Scientist: The target is a winged helix-turn-helix domain-containing protein from Pseudomonadota, and the binder is an antibody Fv. The surface it covers is mostly strand, with parts of a helix and a neighbouring loop at one edge. Here are the sequences, numbered straight along each chain, not by an antibody scheme.
Target sequence: MHHPKSTHSEAQRQRILEALRHRPQTSYDLRRLGCYQAPARVKELRDRLGYVITTDRITLVDRDGYTHPRAALYTLVSEPDGQRPQ
Starting VH and VL: VH: QVQLQQSGPGLVKPSQTLSLTCGISGDSSSSDFYFLNWLRQSPSRGLEWLGRTLNYIGGSNDYAVSMKSRITINPDTSRNQFSLQLNSVTPEDTAVYYCARQYLGIGGTPGRPLEVWGRGTLVTVSS VL: QSVLTQPPSASGTPGQRVTISCSGSSSNIGDGNVNWYQQVPGKPPKLLIYYNYLRPSGVSDRFSGSKSGTSASLAISGLQSEDEADYYCEALDDSTAATVFGGGTKLTVL

Co-folded model of the target and the binder:
Amino acid sequence: MHHPKSTHSEAQRQRILEALRHRPQTSYDLRRLGCYQAPARVKELRDRLGYVITTDRITLVDRDGYTHPRAALYTLVSEPDGQRPQ
Amino acid sequence: QVQLQQSGPGLVKPSQTLSLTCGISGDSSSSDFYFLNWLRQSPSRGLEWLGRTLNYIGGSNDYAVSMKSRITINPDTSRNQFSLQLNSVTPEDTAVYYCARQYLGIGGTPGRPLEVWGRGTLVTVSS
Amino acid sequence: QSVLTQPPSASGTPGQRVTISCSGSSSNIGDGNVNWYQQVPGKPPKLLIYYNYLRPSGVSDRFSGSKSGTSASLAISGLQSEDEADYYCEALDDSTAATVFGGGTKLTVL
């Protein structure tokens, strides 16, 4: 598995954004999309890039019937305006 | 303009099941994603969250710890409704019951407040 | 016995500033956001403040919210008689995945 280091986190952030634009995503949803460090990427989107993303805790039952309490659910509420300091 | 319309009996006998339904109307949103909540309010306990369901993930229910053994919340997306069933009621379950909705998605409110509330249904548990 | 702690009552005279506190823990207010609701007798609660400090459309800028550590505060400036109501704080508790409320504060305008 080979990714350029300078774009690896950016590629994951873009994948997360594309998914969130369609619907809220659990941490399990994002892992199935190849985003294993979703909490860190969401924090970057929120804290550094100005995205408004809420995090909730929900109970999920996986395909094997196991219950995962307090799973993260991420919701994209708004995206930053087109003018960003950087 | 989303409205929540509650229905169900106002009087329930002890040991029976309290059943309430909340219908959702006026939804012009392009999103189908929301939490559907039940709450209650009494003079002795104030405002109390009972539980919620997520409308698009089956089996994603969260309940107050004190209610887990007696409560069921079921979405009915085909009728745009969701229900509360509370088993084995006692007079201490007498309260005004509310349904409330939290919108999830673009254009919503951050922090996911309980944005839309039903008018409330007084349920008295008495012989 | 609410998870979040509020004073049971508060009072002020017209024109004064009143604050209502809400105390929680690291698993609710500390890690999350606080919402505030106003309830007039006979009606359901109405959203007053969300995301710690934001106001919905139609809510006066006399209402403001803040959060510090595991505590939150609602401030009402220029107190008016119509502000007489019950006020509740609310947060998500991560440890239980539960929505938790304060016990409510009855505000009296003297």
What does that surface look like?

Colleague: It is mixed. The strands offer greasy residues (Val52, Ile58, Leu60, Leu73, Leu76, Val77) alongside threonines and a charged pair, Asp56 and Arg57. The edge carries Arg21, Arg23, Pro24 and Asp29. VH does most of the work: Phe33 and Tyr56 sit over the Arg23-Pro24 loop, Leu54 meets Leu73, and the long CDR-H3 runs along the strands. VL adds Asp94, in a salt bridge with Arg57. Everything here is computed, not measured: the structures are modelled, and the verdicts on binding come from a model's interface score.

Scientist: Start with VL CDR-L3, where Leu92 rests against target Asp56. Hypothetically, would leucine 92 to glutamine make this binder worse at binding the target or better?

Colleague: Better, by prediction, so this variant becomes the parent sequence. Gln92 makes only light contact with Asp56 and Arg57. A polar side chain probably sits more easily than a greasy one beside two charged residues, even without a firm new bond.

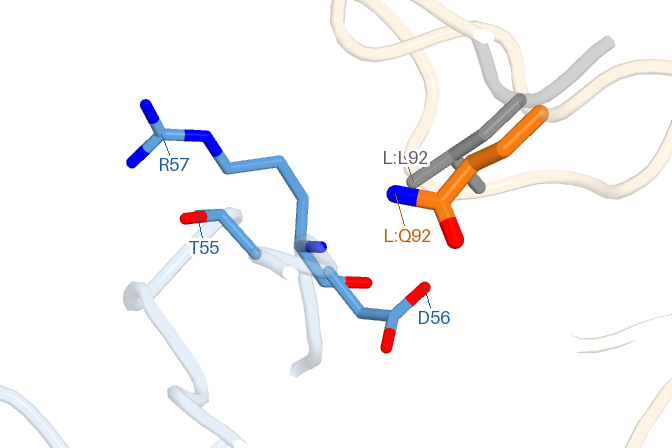
VL leucine 92 to glutamine, with the old side chain in gray, the new one in orange and target residues Thr55, Asp56 and Arg57 in blue. Here and below, any dashes link polar atoms that lie close in one sampled model; some don't hold up in repeat predictions, and the text doesn't count them.

Scientist: In VH CDR-H3, Gly108 just grazes target Val77. Is glycine 108 to tyrosine a neutral change as far as predicted binding goes?

Colleague: No, it's detrimental, and by a large margin, so the parent sequence stays. Tyr108 does lie against Val77, but contacts vanish elsewhere: VH Phe35 with Asp56, Ile57 with Leu60, and Pro110 with Val52. The likely reason is bulk, with a large ring displacing neighbours that were already well placed.

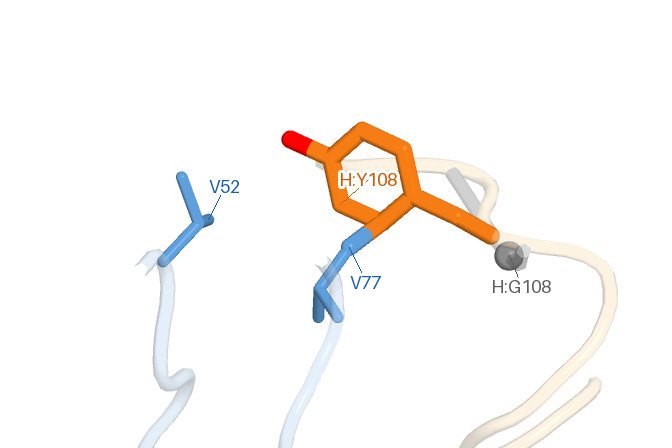
VH glycine 108 to tyrosine, with target residues Val52 and Val77.

Scientist: Phe33, in VH CDR-H1, covers target Arg23 and Pro24. I'd be much obliged if you could tell me whether phenylalanine 33 to arginine improves the predicted affinity.

Colleague: No, predicted affinity drops sharply, and the mutation is not kept. Arg33 still lies against Pro24 but no longer against Arg23, and VH Ile57 loses Leu60. Placing a positive charge near the target's own arginine is the probable problem.

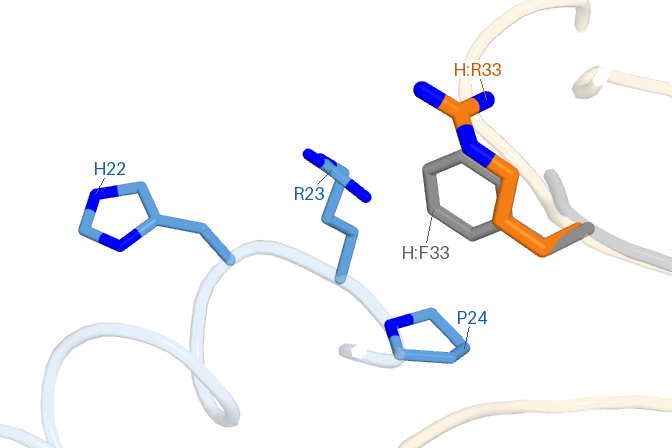
VH phenylalanine 33 to arginine, with target residues His22, Arg23 and Pro24.

Scientist: Back to Gly108, still glycine in the parent sequence and lightly touching Val77. Describe the change in predicted affinity resulting from glycine 108 to aspartate.

Colleague: Predicted affinity falls, again by a lot, and the parent sequence stands. The model finds no arrangement it trusts for this variant, so there are no new contacts to read. A negative charge beside a greasy valine is a plausible cause.

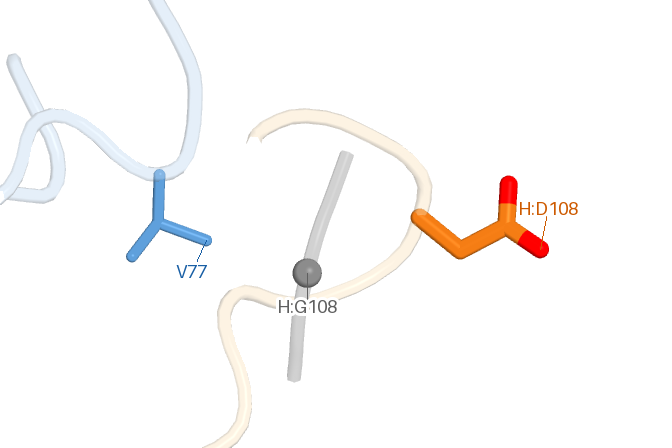
VH glycine 108 to aspartate, laid onto the earlier design's pose, with target residue Val77.

Scientist: Ile106, also in CDR-H3, lies against target Arg21 and Leu76, and its backbone pairs with that of Leu76. Does isoleucine 106 to leucine undermine what the parent sequence already does well?

Colleague: No, it keeps pace: predicted binding is about the same, and the parent sequence is unchanged. Leu106 keeps Leu76 and the backbone pairing but gives up Arg21, while VH Ile57 loses Leu60. The two side chains are alike in size and greasiness, which probably explains the small effect.

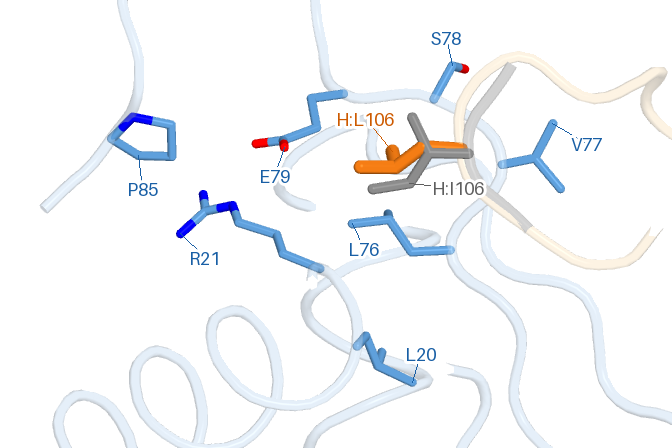
VH isoleucine 106 to leucine, with nearby target residues including Arg21, Leu76 and Val77.

Scientist: Asn61, in VH CDR-H2, only brushes target Thr59. Suppose someone swapped in asparagine 61 to phenylalanine. Would that be an upgrade for predicted binding?

Colleague: No, a downgrade, so the variant is dropped. Phe61 touches Thr59 as lightly as asparagine did, yet two contacts go missing elsewhere: VH Ile57 with Leu60 and Pro110 with Val52. The ring adds bulk without adding a contact, though how that reaches those residues is unclear.

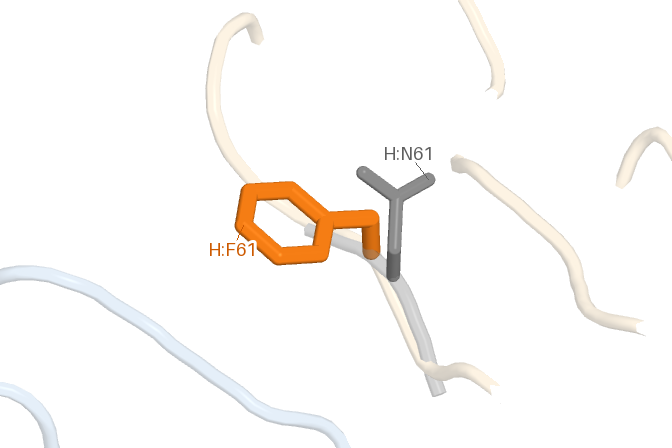
VH asparagine 61 to phenylalanine, where no target residue is close enough to be drawn.

Scientist: In CDR-H3, Gly111 sits lightly against target Thr54. Hypothetically, would glycine 111 to phenylalanine make this binder worse at binding the target or better?

Colleague: Worse, the model predicts, and the parent sequence holds. Phe111 reaches Thr54, Thr75 and Val77, but the whole pose shifts. VH Leu54 gains Ile58, and Tyr56 gains Thr26 and a hydrogen bond to Asp29. Against that, Ile57 loses Leu60, and Ser60 and Ile106 lose hydrogen bonds to the backbones of Thr59 and Leu76. There is probably little room for a large side chain here.

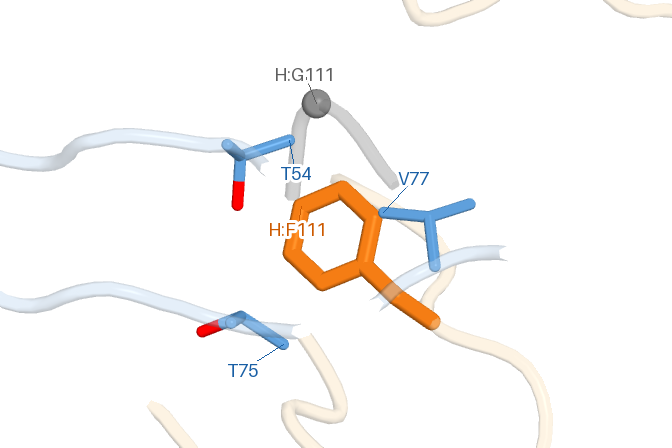
VH glycine 111 to phenylalanine, with the old binder laid onto the new pose and target residues Thr54, Thr75 and Val77.

Scientist: Next door, Arg112 forms a salt bridge with target Asp56 and a hydrogen bond with Thr75. Is arginine 112 to phenylalanine a neutral change as far as predicted binding goes?

Colleague: No, it's detrimental, and heavily so; arginine remains. The model settles on no reliable pose, so the new contacts are unknown. Phenylalanine's side chain can't hydrogen-bond to Asp56, which likely leaves that charge poorly satisfied.

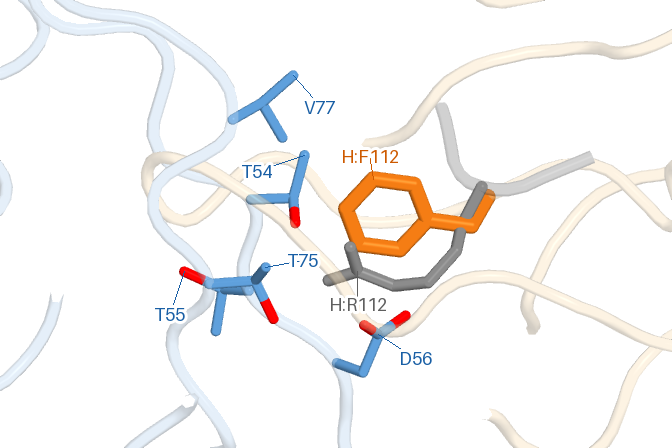
VH arginine 112 to phenylalanine, laid onto the earlier design's pose, with target residues including Asp56 and Thr75.

Scientist: Return to Phe33, over Arg23 and Pro24. I'd be much obliged if you could tell me whether phenylalanine 33 to asparagine improves the predicted affinity.

Colleague: No, predicted affinity is steady, so the parent sequence keeps its phenylalanine. Asn33 stays on Pro24, loses Arg23, and costs Ile57 its contact with Leu60. Those are the same losses seen with arginine, so they can't explain that variant's collapse. The difference fits charge: asparagine is neutral.

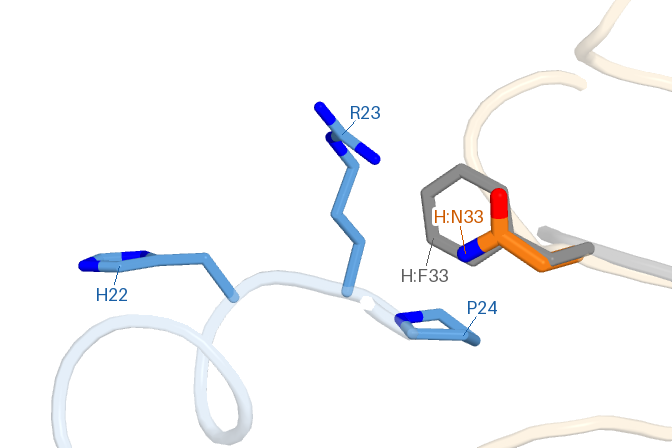
VH phenylalanine 33 to asparagine, with target residues His22, Arg23 and Pro24.

Scientist: Thr109, in CDR-H3, makes slight contact with target Val77. Describe the change in predicted affinity resulting from threonine 109 to lysine.

Colleague: Predicted affinity falls a long way, and the mutation is discarded. No dependable pose comes out, so its contacts can't be described. A long, charged side chain probably suits the surroundings of a greasy valine badly.

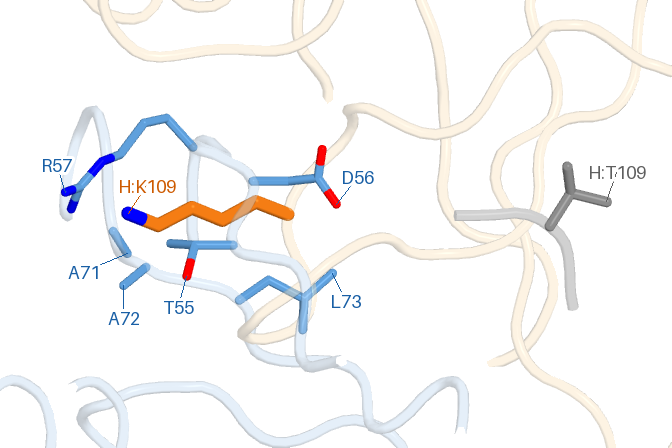
VH threonine 109 to lysine, laid onto the earlier design's pose, with nearby target residues including Asp56, Arg57 and Leu73.

Scientist: Leu54, in CDR-H2, is set against target Leu73. Does leucine 54 to glycine undermine what the parent sequence already does well?

Colleague: Yes, it undermines it badly, by prediction, and leucine stays. Gly54 has no lasting contact with the target. VH Tyr56 moves onto Leu73 and VL Gln92 hydrogen-bonds to the backbone of Arg57, but Ile57 loses Leu60 and Pro110 loses Val52. Losing a greasy side chain that meets a greasy partner is the likely cost.

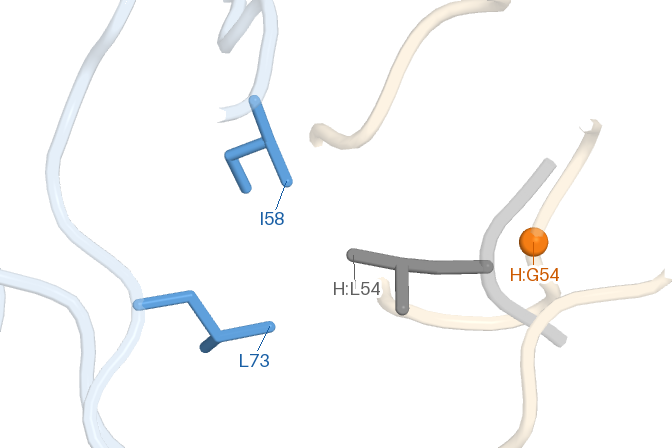
VH leucine 54 to glycine, with target residues Ile58 and Leu73.

Scientist: Leu104, in CDR-H3, lies close to target Pro24, Leu73 and Thr75 without pressing on them. Suppose someone swapped in leucine 104 to arginine. Would that be an upgrade for predicted binding?

Colleague: No, a steep downgrade, and the parent sequence is untouched. The model offers no pose worth trusting. Putting a charge where a greasy side chain sat near Leu73 and Pro24 is a reasonable suspect.

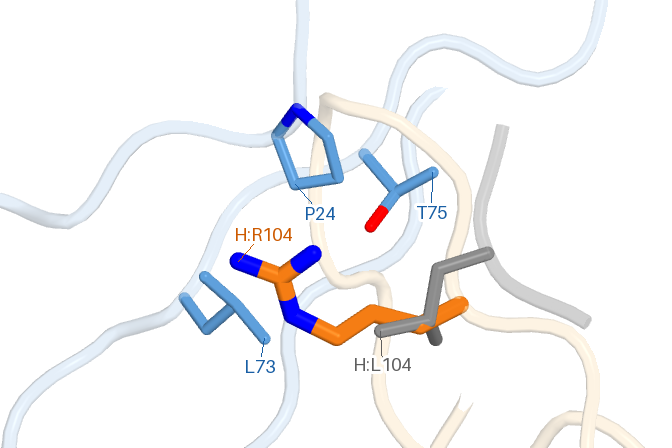
VH leucine 104 to arginine, laid onto the earlier design's pose, with target residues Pro24, Leu73 and Thr75.

Scientist: Gly111 again, beside Thr54. Hypothetically, would glycine 111 to isoleucine make this binder worse at binding the target or better?

Colleague: Much worse, in the model's view, so glycine remains. Ile111 meets Thr75 and Val77. VH Ser60 gains Thr59, and VL Tyr51 gains Val52 and Thr54. However, Ile57 loses Leu60, and Ile106 loses both its side-chain contact and its backbone pairing with Leu76. As with phenylalanine, added bulk seems to cost more than its own contacts return.

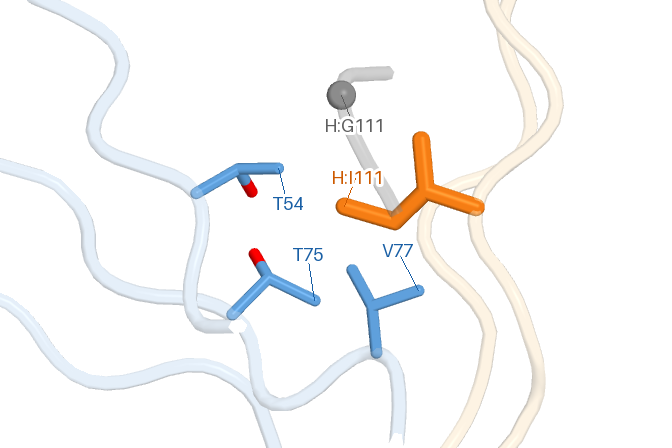
VH glycine 111 to isoleucine, with the old binder laid onto the new pose and target residues Thr54, Thr75 and Val77.

Scientist: Arg112 still holds its salt bridge with Asp56 and its hydrogen bond with Thr75. Is arginine 112 to asparagine a neutral change as far as predicted binding goes?

Colleague: No, it's beneficial, and this variant becomes the parent sequence. Asn112 hydrogen-bonds to Asp56 and rests against Thr54. A smaller polar side chain can still satisfy the aspartate, unlike phenylalanine. Why it should beat a full salt bridge, the contacts don't say.

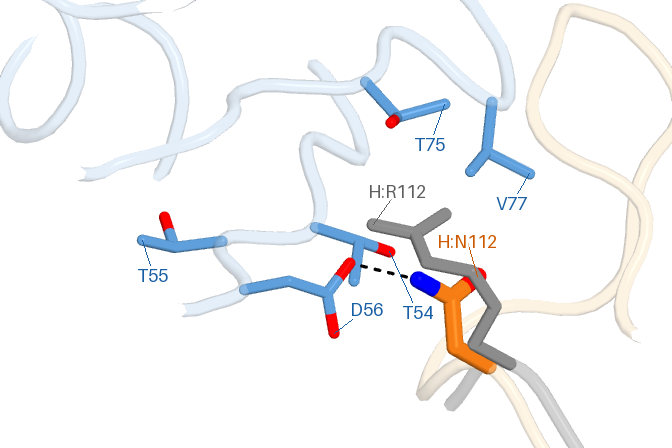
VH arginine 112 to asparagine, with target residues including Thr54, Asp56 and Thr75.

Scientist: Gly59, in CDR-H2, skims target Thr59 and Val61. I'd be much obliged if you could tell me whether glycine 59 to alanine improves the predicted affinity.

Colleague: Yes, predicted affinity improves, and alanine joins the parent sequence. Ala59 itself makes only faint contact with Ile58, Thr59 and Leu60. The larger change is at VH Tyr56, which gains Thr26 and hydrogen bonds to Asp29 and the backbone of Pro24, while Asp62 loses some contact with Thr59. Alanine is small enough to fit, but its link to the tyrosine's gains is only a guess.

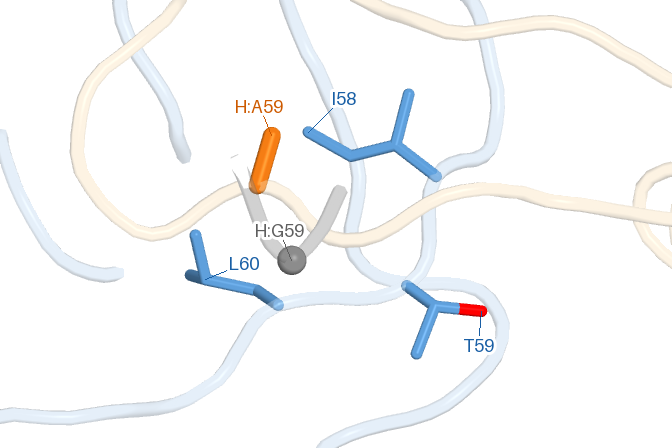
VH glycine 59 to alanine, with the old binder laid onto the new pose and target residues Ile58, Thr59 and Leu60.

Scientist: In VL CDR-L3, Ser95 hardly meets target Arg70. Describe the change in predicted affinity resulting from serine 95 to lysine.

Colleague: Predicted affinity holds steady, and serine stays. Lys95 meets Arg70 just as faintly. Two positive charges have no attraction to offer each other, so little gain would be expected.

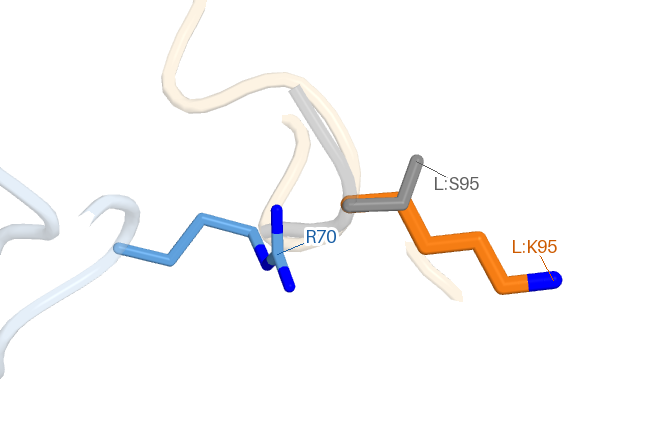
VL serine 95 to lysine, with target residue Arg70.

Scientist: Take Ile106 once more, now with Gln92, Asn112 and Ala59 in place. It touches Arg21 and Leu76 and pairs with Leu76's backbone. Does isoleucine 106 to leucine undermine what the parent sequence already does well?

Colleague: No, it keeps pace, with predicted binding about the same, so isoleucine remains. Leu106 retains every one of those contacts, as might be expected from such a similar side chain.

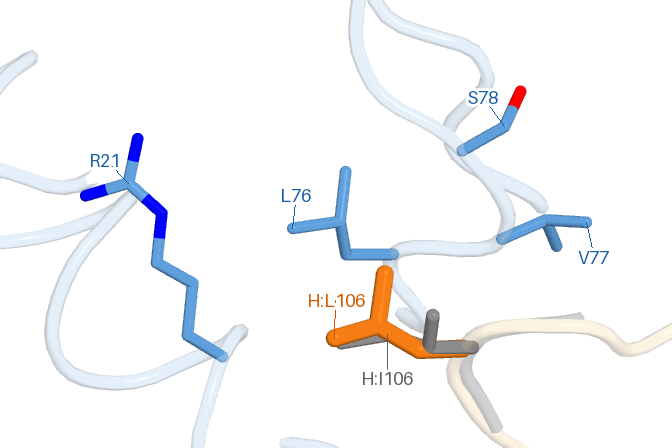
VH isoleucine 106 to leucine in the updated parent sequence, with target residues Arg21, Leu76, Val77 and Ser78.

Scientist: Which design stands as the overall best, then?

Colleague: The one carrying three mutations: VL leucine 92 to glutamine, VH arginine 112 to asparagine and VH glycine 59 to alanine. It is predicted to bind far better than the start, and its modelled interface is confident.
Final VH and VL: VH: QVQLQQSGPGLVKPSQTLSLTCGISGDSSSSDFYFLNWLRQSPSRGLEWLGRTLNYIGASNDYAVSMKSRITINPDTSRNQFSLQLNSVTPEDTAVYYCARQYLGIGGTPGNPLEVWGRGTLVTVSS VL: QSVLTQPPSASGTPGQRVTISCSGSSSNIGDGNVNWYQQVPGKPPKLLIYYNYLRPSGVSDRFSGSKSGTSASLAISGLQSEDEADYYCEAQDDSTAATVFGGGTKLTVL

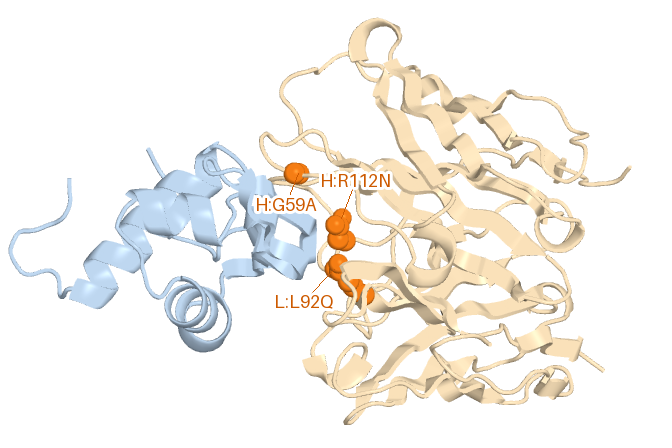
The whole final complex, with the target in pale blue, the binder in pale orange and the side chains that differ from the start as orange spheres.

Scientist: So what does this target want from a binder?

Colleague: The predictions favor a greasy side chain at VH 54, facing Ile58 and Leu73, and at VH 106, where isoleucine and leucine serve equally well against Leu76. Tyr56 is the hub at the Arg23-Pro24 edge, reaching Asp29 too, though no variant tests it directly. Position 33 tolerates phenylalanine or asparagine but not arginine, so avoid positive charge beside Arg23.

Opposite Asp56, VH 112 needs a polar side chain: asparagine is predicted to beat arginine, and phenylalanine fails. VL 92 also does better polar. VL Asp94 keeps its salt bridge with Arg57 throughout, but is likewise untested.

In CDR-H3, keep glycine at 108 and 111, since every larger side chain tried there is predicted to hurt, and avoid arginine at 104 or lysine at 109. In CDR-H2, alanine suits 59, while phenylalanine at 61 costs binding in the model. The broad lesson is to match grease with grease, answer Asp56 with a polar group, and leave the tight glycines small.